# Mutating a nanobody against a CHC2-type zinc finger protein

A tryptophan, the only one in the target sequence, sits in a loop at the site this nanobody faces. The target is a bacterial zinc finger CHC2-type domain-containing protein. All structures and binding outcomes here are computed, not measured.

Target sequence: MRYFSDDLLRRLRNQIAFIGLFNRLAWPHKRRGDQLAFLCPRCGETHSAINPRTNLARCFHCQTNFNPIDFTMSARECDFVEAVHYLAPMLPGEENLTPLE

Starting nanobody, numbered sequentially: QVQLQESGGGLVQAGGSLRLSCAASGFTISTYAMGWYRQAPGKEREFVAAIGRSGSTLYADSVKGRFTISRDNAKNTVYLQMNSLKPEDTAVYYCAAFRVGGGLGGAYWGQGTQVTVSS

Modelled complex:
Amino acid sequence: MRYFSDDLLRRLRNQIAFIGLFNRLAWPHKRRGDQLAFLCPRCGETHSAINPRTNLARCFHCQTNFNPIDFTMSARECDFVEAVHYLAPMLPGEENLTPLE
Amino acid sequence: QVQLQESGGGLVQAGGSLRLSCAASGFTISTYAMGWYRQAPGKEREFVAAIGRSGSTLYADSVKGRFTISRDNAKNTVYLQMNSLKPEDTAVYYCAAFRVGGGLGGAYWGQGTQVTVSS
Repeated sequence: MRYFSDDLLRRLRNQIAFIGLFNRLAWPHKRRGDQLAFLCPRCGETHSAINPRTNLARCFHCQTNFNPIDFTMSARECDFVEAVHYLAPMLPGEENLTPLE
Repeated sequence: QVQLQESGGGLVQAGGSLRLSCAASGFTISTYAMGWYRQAPGKEREFVAAIGRSGSTLYADSVKGRFTISRDNAKNTVYLQMNSLKPEDTAVYYCAAFRVGGGLGGAYWGQGTQVTVSS
């Protein structure tokens, strides 16, 4: 077990808006109408978009999908536990979930 | 060794223009995404502009339409043309090269160049 509840992890993947994450990370991004393009942390290209139904960031050049945890790990060069701690304060309603020991 | 060196900063009146340059040494920028960030005293470093490996661009909303990032891979240099400058653009401007690949993110940073816009 990674010391976090399945509900916390599901919420981090699905309820963290990428616009908020990009702003907090100061990560290169651009709003194009109702779409959001970003610099891919894997390949350095910008042909990319956020899928609002799945909350995945997709780079169309290297065909990688990132959930908010994946993106945070890559952008901050940090591990899973560190990414969860980074993201948890961003959840709607400011939930302060404690990791499972 | 790997170095990014910014130049072209200075004091300019509001409404004026400056062109920043960032020369890279110790690596070739052609396979890197490049960017500009800025930091005002007492504030966090913020994104200004980025240019991908293929030349496509991203801009912060606060500078869109006024700033233009470009790259010249043959000169190993990236530029930021800043027009219609405002006092709120006053900051140290940093060049960044995004070290990408393998699922890891990171950046090499320059030392910064001061831009001061007087009202």

Each trial mutates the nanobody and is compared with the working design, the best so far.

## Trial 1: G106→R

G106, in CDR3, only grazes target E77. Is G106→R predicted to enhance binding?

Result: Yes, it enhances predicted binding and joins the working design. Arginine rests against target E77 and forms a salt bridge, a likely source of the gain. Contacts also appear elsewhere, including a salt bridge from nanobody D61 to target R31.

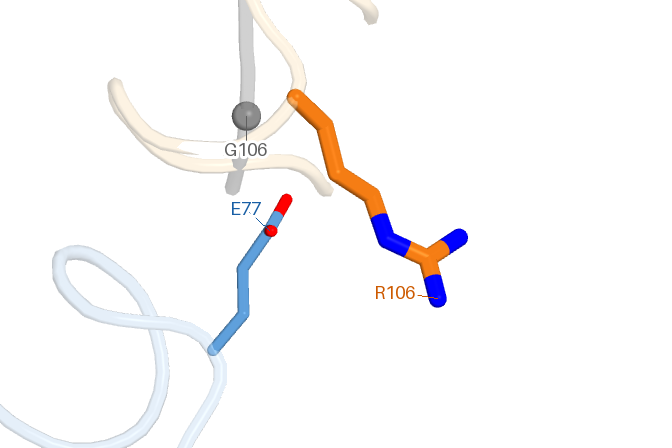
G106→R beside target E77, with the old side chain gray, the new one orange and the target blue. Here and below, any dashes link polar atoms that lie close in one sampled model; only those that persist from model to model count as bonds in the text.

## Trial 2: R53→E

R53, in CDR2, hydrogen-bonds to the backbone of target C43 and G44. Is R53→E expected to raise or reduce affinity?

Result: It is expected to reduce affinity sharply, so R53 stays. Both bonds vanish, as does the salt bridge to target R31. The glutamate lies near target E45, which probably repels it.

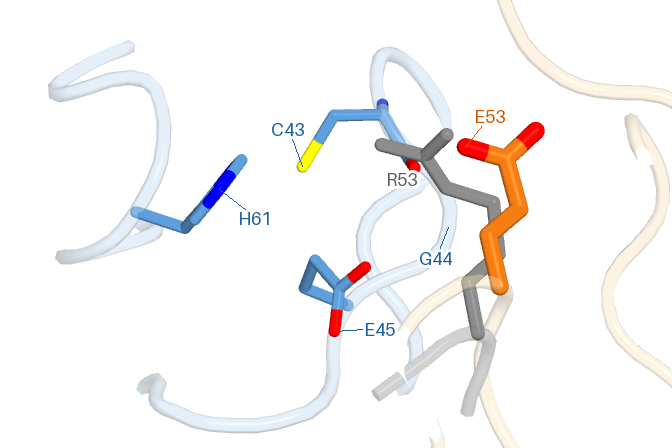
R53→E with target C43, G44, E45 and H61.

## Trial 3: R106→S

R106, in CDR3, pairs with target E77. Would R106→S be worth keeping?

Result: Yes, modelled binding improves, and serine is carried forward. It hydrogen-bonds to target E77 through both backbone and side chain, suggesting that close polar contact matters more here than positive charge.

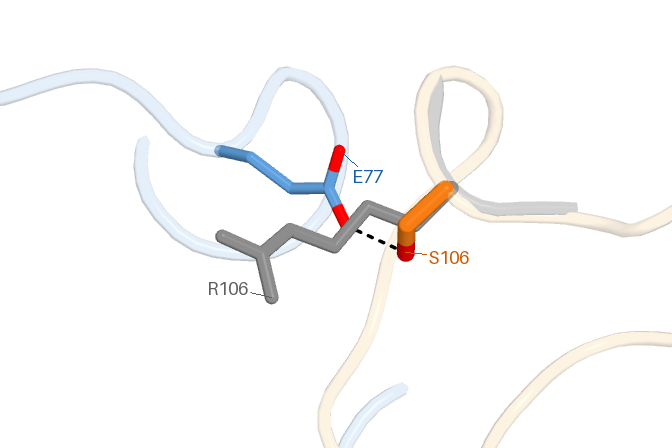
R106→S beside target E77.

## Trial 4: Y59→N

Y59, in CDR2, brushes target H29 and K30. After Y59→N, does the nanobody attach better?

Result: Yes, it is predicted to attach better, and N59 joins S106 in the working design. Asparagine touches the same residues just as lightly, so the contacts do not explain the gain.

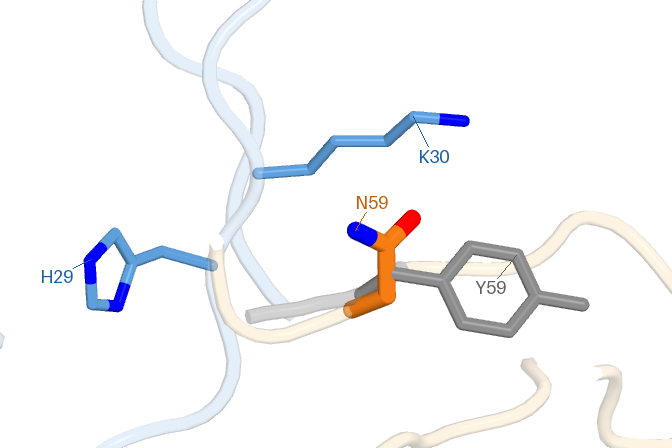
Y59→N with target H29 and K30.

## Trial 5: S56→Q

S56, in CDR2, hydrogen-bonds to target T46. What is the verdict on S56→Q?

Result: Neutral in the prediction, so S56 stays. Glutamine also bonds to target T46, and its extra length apparently adds little.

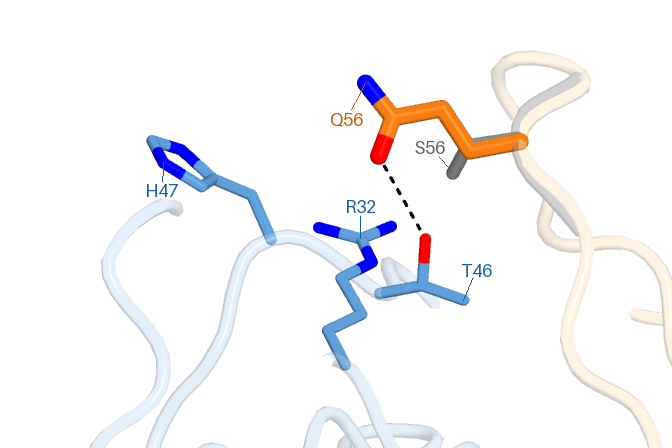
S56→Q with target R32, T46 and H47.

## Trial 6: L104→P

L104, in CDR3, lies against target W27 and shares a backbone hydrogen bond with target A75. Does L104→P enhance binding?

Result: No, it reduces predicted binding and is dropped. Proline still meets target W27 but loses the backbone bond, and nanobody G103, G105 and S106 lose theirs to target E77. Its rigid ring and missing amide hydrogen probably disturb the loop.

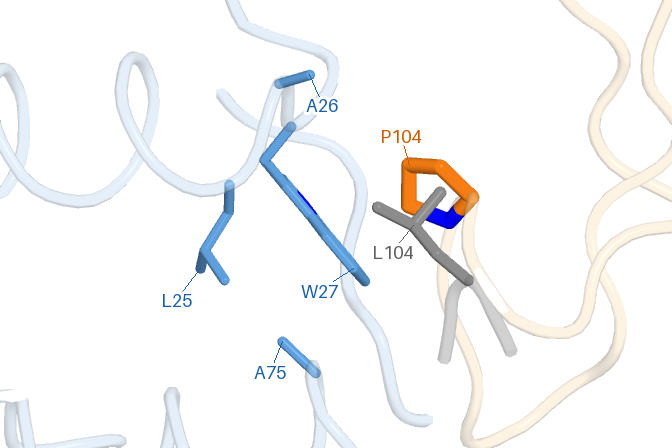
L104→P with target L25, A26, W27 and A75.

## Trial 7: L58→N

L58, in CDR2, nestles among target P28, H29, K30, A37, F38, L39 and T46. Should L58→N raise or lower affinity?

Result: It is expected to lower it, so leucine remains. Asparagine loses target A37, F38 and L39, probably because a small polar amide suits these nonpolar residues poorly.

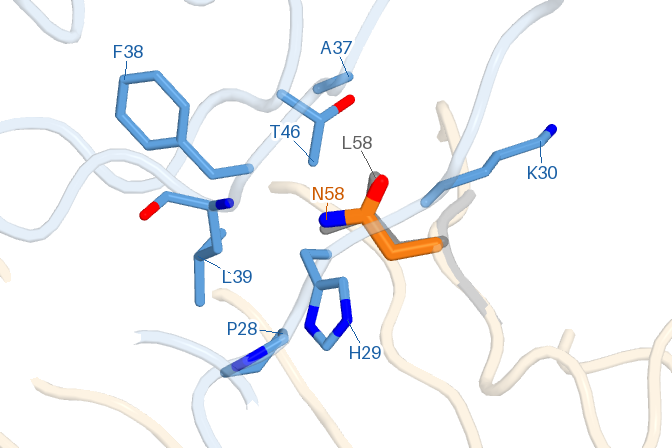
L58→N among target P28, H29, K30, A37, F38, L39 and T46.

## Trial 8: G52→T

G52, in CDR2, has only glancing contact with target G44 and T46. Would G52→T be worth adopting?

Result: Not especially; computed binding barely changes, and glycine stays. Nanobody R53 gains a salt bridge to target E45 but loses its contacts with target G44. Such trades may cancel out.

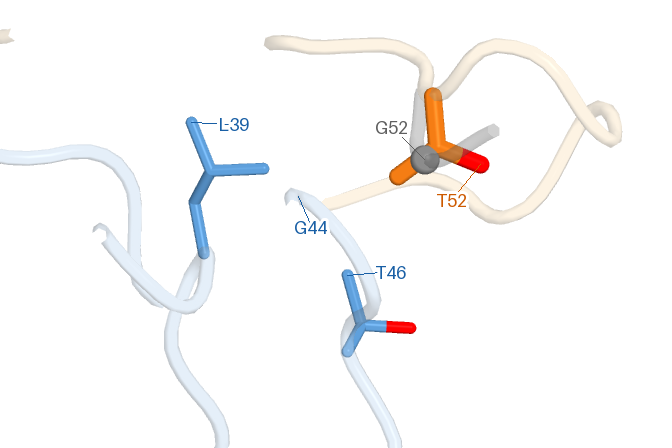
G52→T with target L39, G44 and T46.

## Trial 9: G105→D

G105, in CDR3, hydrogen-bonds through its backbone to target E77. Does the nanobody attach better after G105→D?

Result: No, it is modelled to attach about as before, and G105 remains. Aspartate finds no lasting partner, while nanobody L104 exchanges its bond to target A75 for contact with target A26. Neither lost bond seems essential.

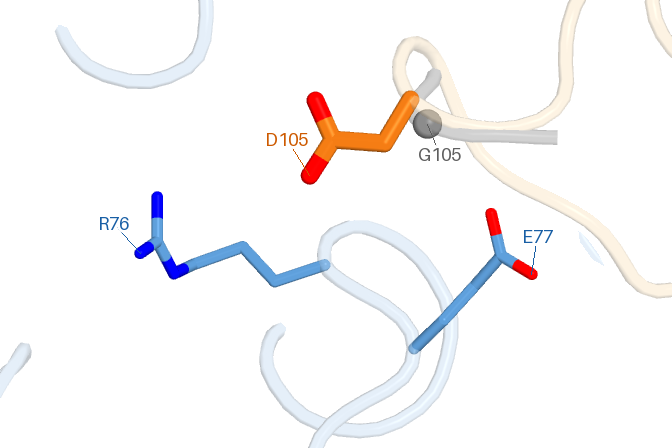
G105→D with target R76 and E77.

## Trial 10: A33→R

A33, in CDR1, sits against target L39. What is the verdict on A33→R?

Result: Detrimental to predicted binding, so alanine stays. Arginine adds contact with target G44 and a bond to the backbone of target C40, but nanobody R53 and S54 each lose a contact. Its bulk may crowd CDR2.

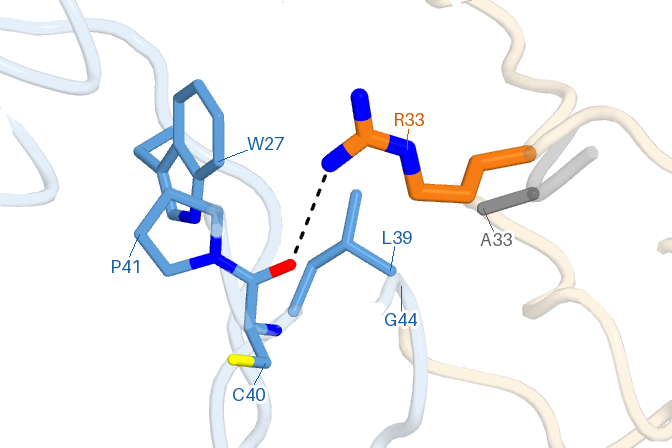
A33→R with target W27, L39, C40, P41 and G44.

## Trial 11: G52→I

G52, in CDR2, skims target G44 and T46. Does G52→I enhance binding?

Result: No, predicted binding is essentially unaltered, and glycine remains. Isoleucine presses against target E45 and T46, but nanobody R53 and S54 lose backbone bonds. As with threonine, gains seem to offset losses.

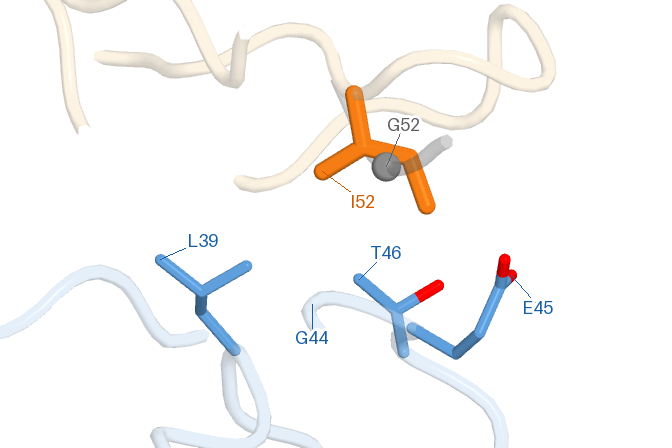
G52→I with target L39, G44, E45 and T46.

## Trial 12: V100→Y

V100, in CDR3, rests on target C43. Is V100→Y expected to enhance or reduce affinity?

Result: It is expected to do neither, so valine stays. The aromatic ring meets the same cysteine and finds no new partner.

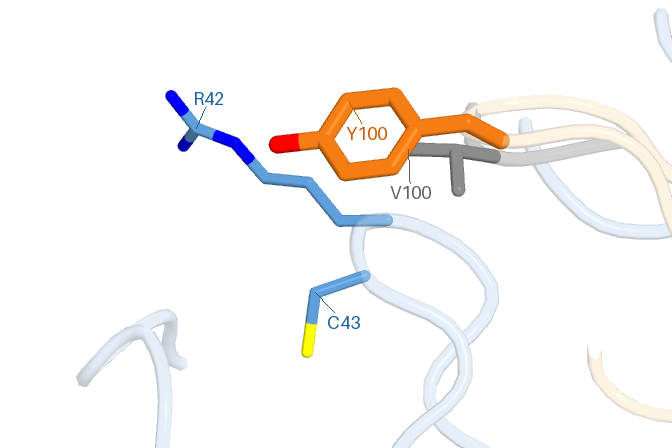
V100→Y with target R42 and C43.

## Trial 13: A33→S

The methyl group of A33, in CDR1, touches target L39. Would A33→S be worth keeping?

Result: Not especially; modelled binding hardly moves, and alanine remains. Serine keeps that contact and bonds to the backbone of target G44. Taken with arginine, this suggests that small size matters more than an added bond.

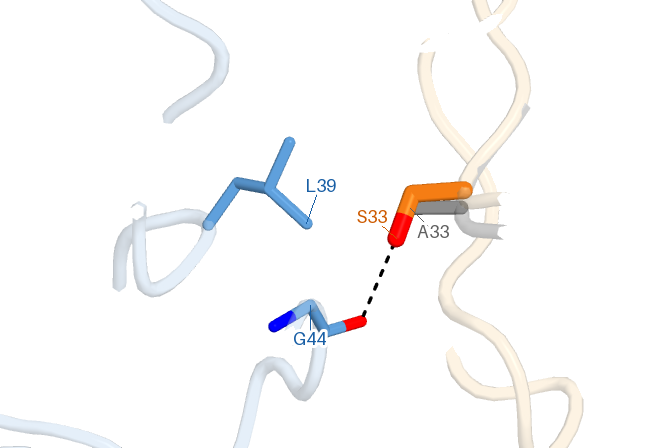
A33→S with target L39 and G44.

## Trial 14: V100→Q

V100, in CDR3, leans on target C43. Does the nanobody attach better after V100→Q?

Result: No, predicted attachment is about as before, and valine stays. Glutamine preserves the contact, as tyrosine does, so this position appears tolerant.

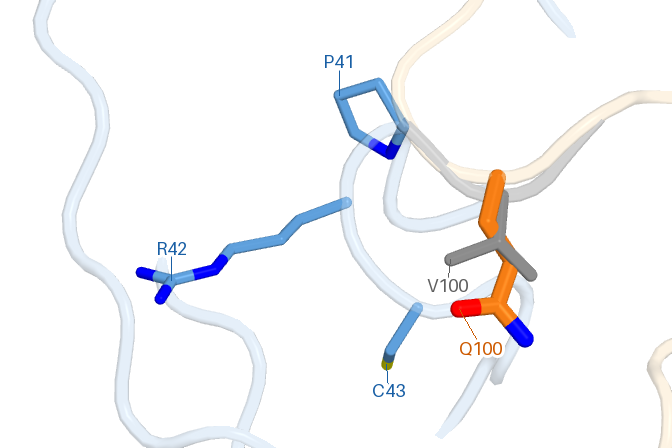
V100→Q with target P41, R42 and C43.

## Trial 15: R53→V

R53, in CDR2, bonds to the backbone of target C43 and G44 and lies against the latter. What is the verdict on R53→V?

Result: Neutral for computed binding, so arginine remains. Valine loses the bond to target C43 but keeps both contacts with target G44. Positive charge seems dispensable, which supports repulsion as the problem with glutamate.

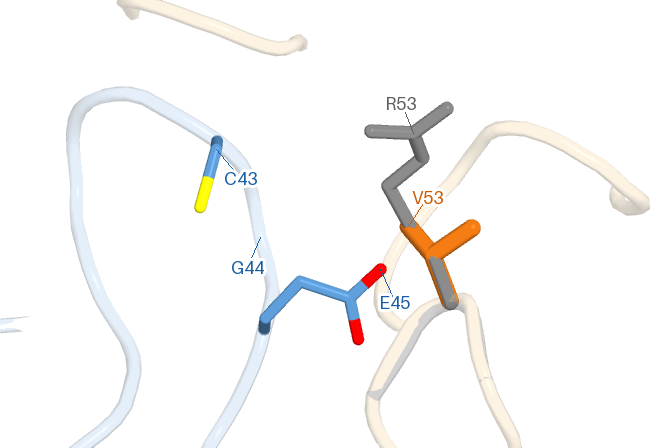
R53→V with target C43, G44 and E45.

## Trial 16: F98→L

F98, in CDR3, contacts target P28 and L39. Does F98→L enhance binding?

Result: No, predicted binding is much the same, and F98 stays. Leucine reaches only target L39, and that nonpolar contact apparently suffices.

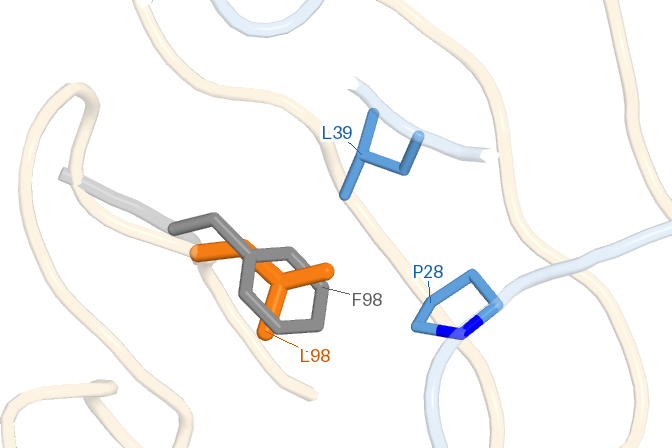
F98→L with target P28 and L39.

## Trial 17: L58→E

L58, in CDR2, covers the target patch that includes P28, A37, F38 and L39. Is L58→E expected to raise or reduce affinity?

Result: It is expected to reduce it greatly, and leucine is retained. Glutamate bonds to the backbone of target H29, F38 and L39 but loses packing against target P28, A37 and L39. As with asparagine, lost nonpolar contact probably hurts, and burying a charge may add to the cost.

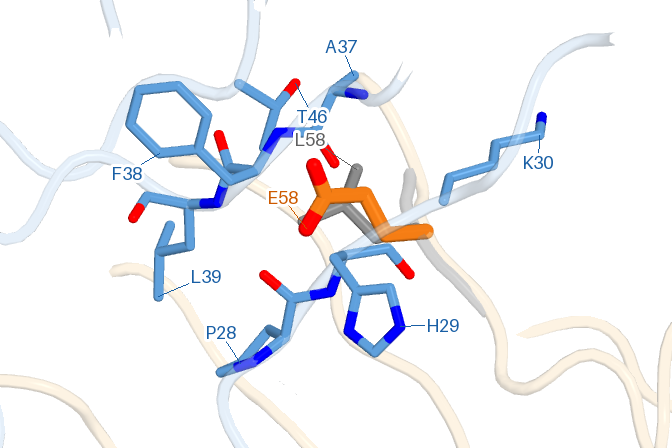
L58→E among target P28, H29, K30, A37, F38, L39 and T46.

## What this target wants

The best design overall carries Y59→N + G106→S. It is predicted to bind far better than the start, with a confidently modelled interface.

Final sequence: QVQLQESGGGLVQAGGSLRLSCAASGFTISTYAMGWYRQAPGKEREFVAAIGRSGSTLNADSVKGRFTISRDNAKNTVYLQMNSLKPEDTAVYYCAAFRVGGGLGSAYWGQGTQVTVSS

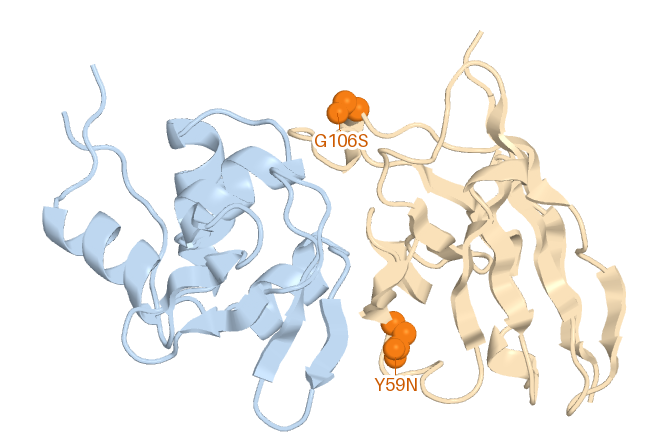
The final complex, with the target pale blue, the nanobody pale orange and the side chains of Y59→N + G106→S as orange spheres.

The predictions favor leucine at nanobody position 58, against the target patch around P28, F38 and L39. In CDR3, they favor L104 against target W27 and a hydrogen-bonding partner for target E77 at position 106, with serine ahead of arginine. They also prefer a small side chain at nanobody position 33 and, for unclear reasons, asparagine over tyrosine at 59.

Nanobody positions 52, 56, 98, 100 and 105 tolerate the mutations tried without predicted gain, and 53 accepts valine. The changes to avoid are negative charge at 53, a polar or charged side chain at 58, proline at 104 and bulky arginine at 33.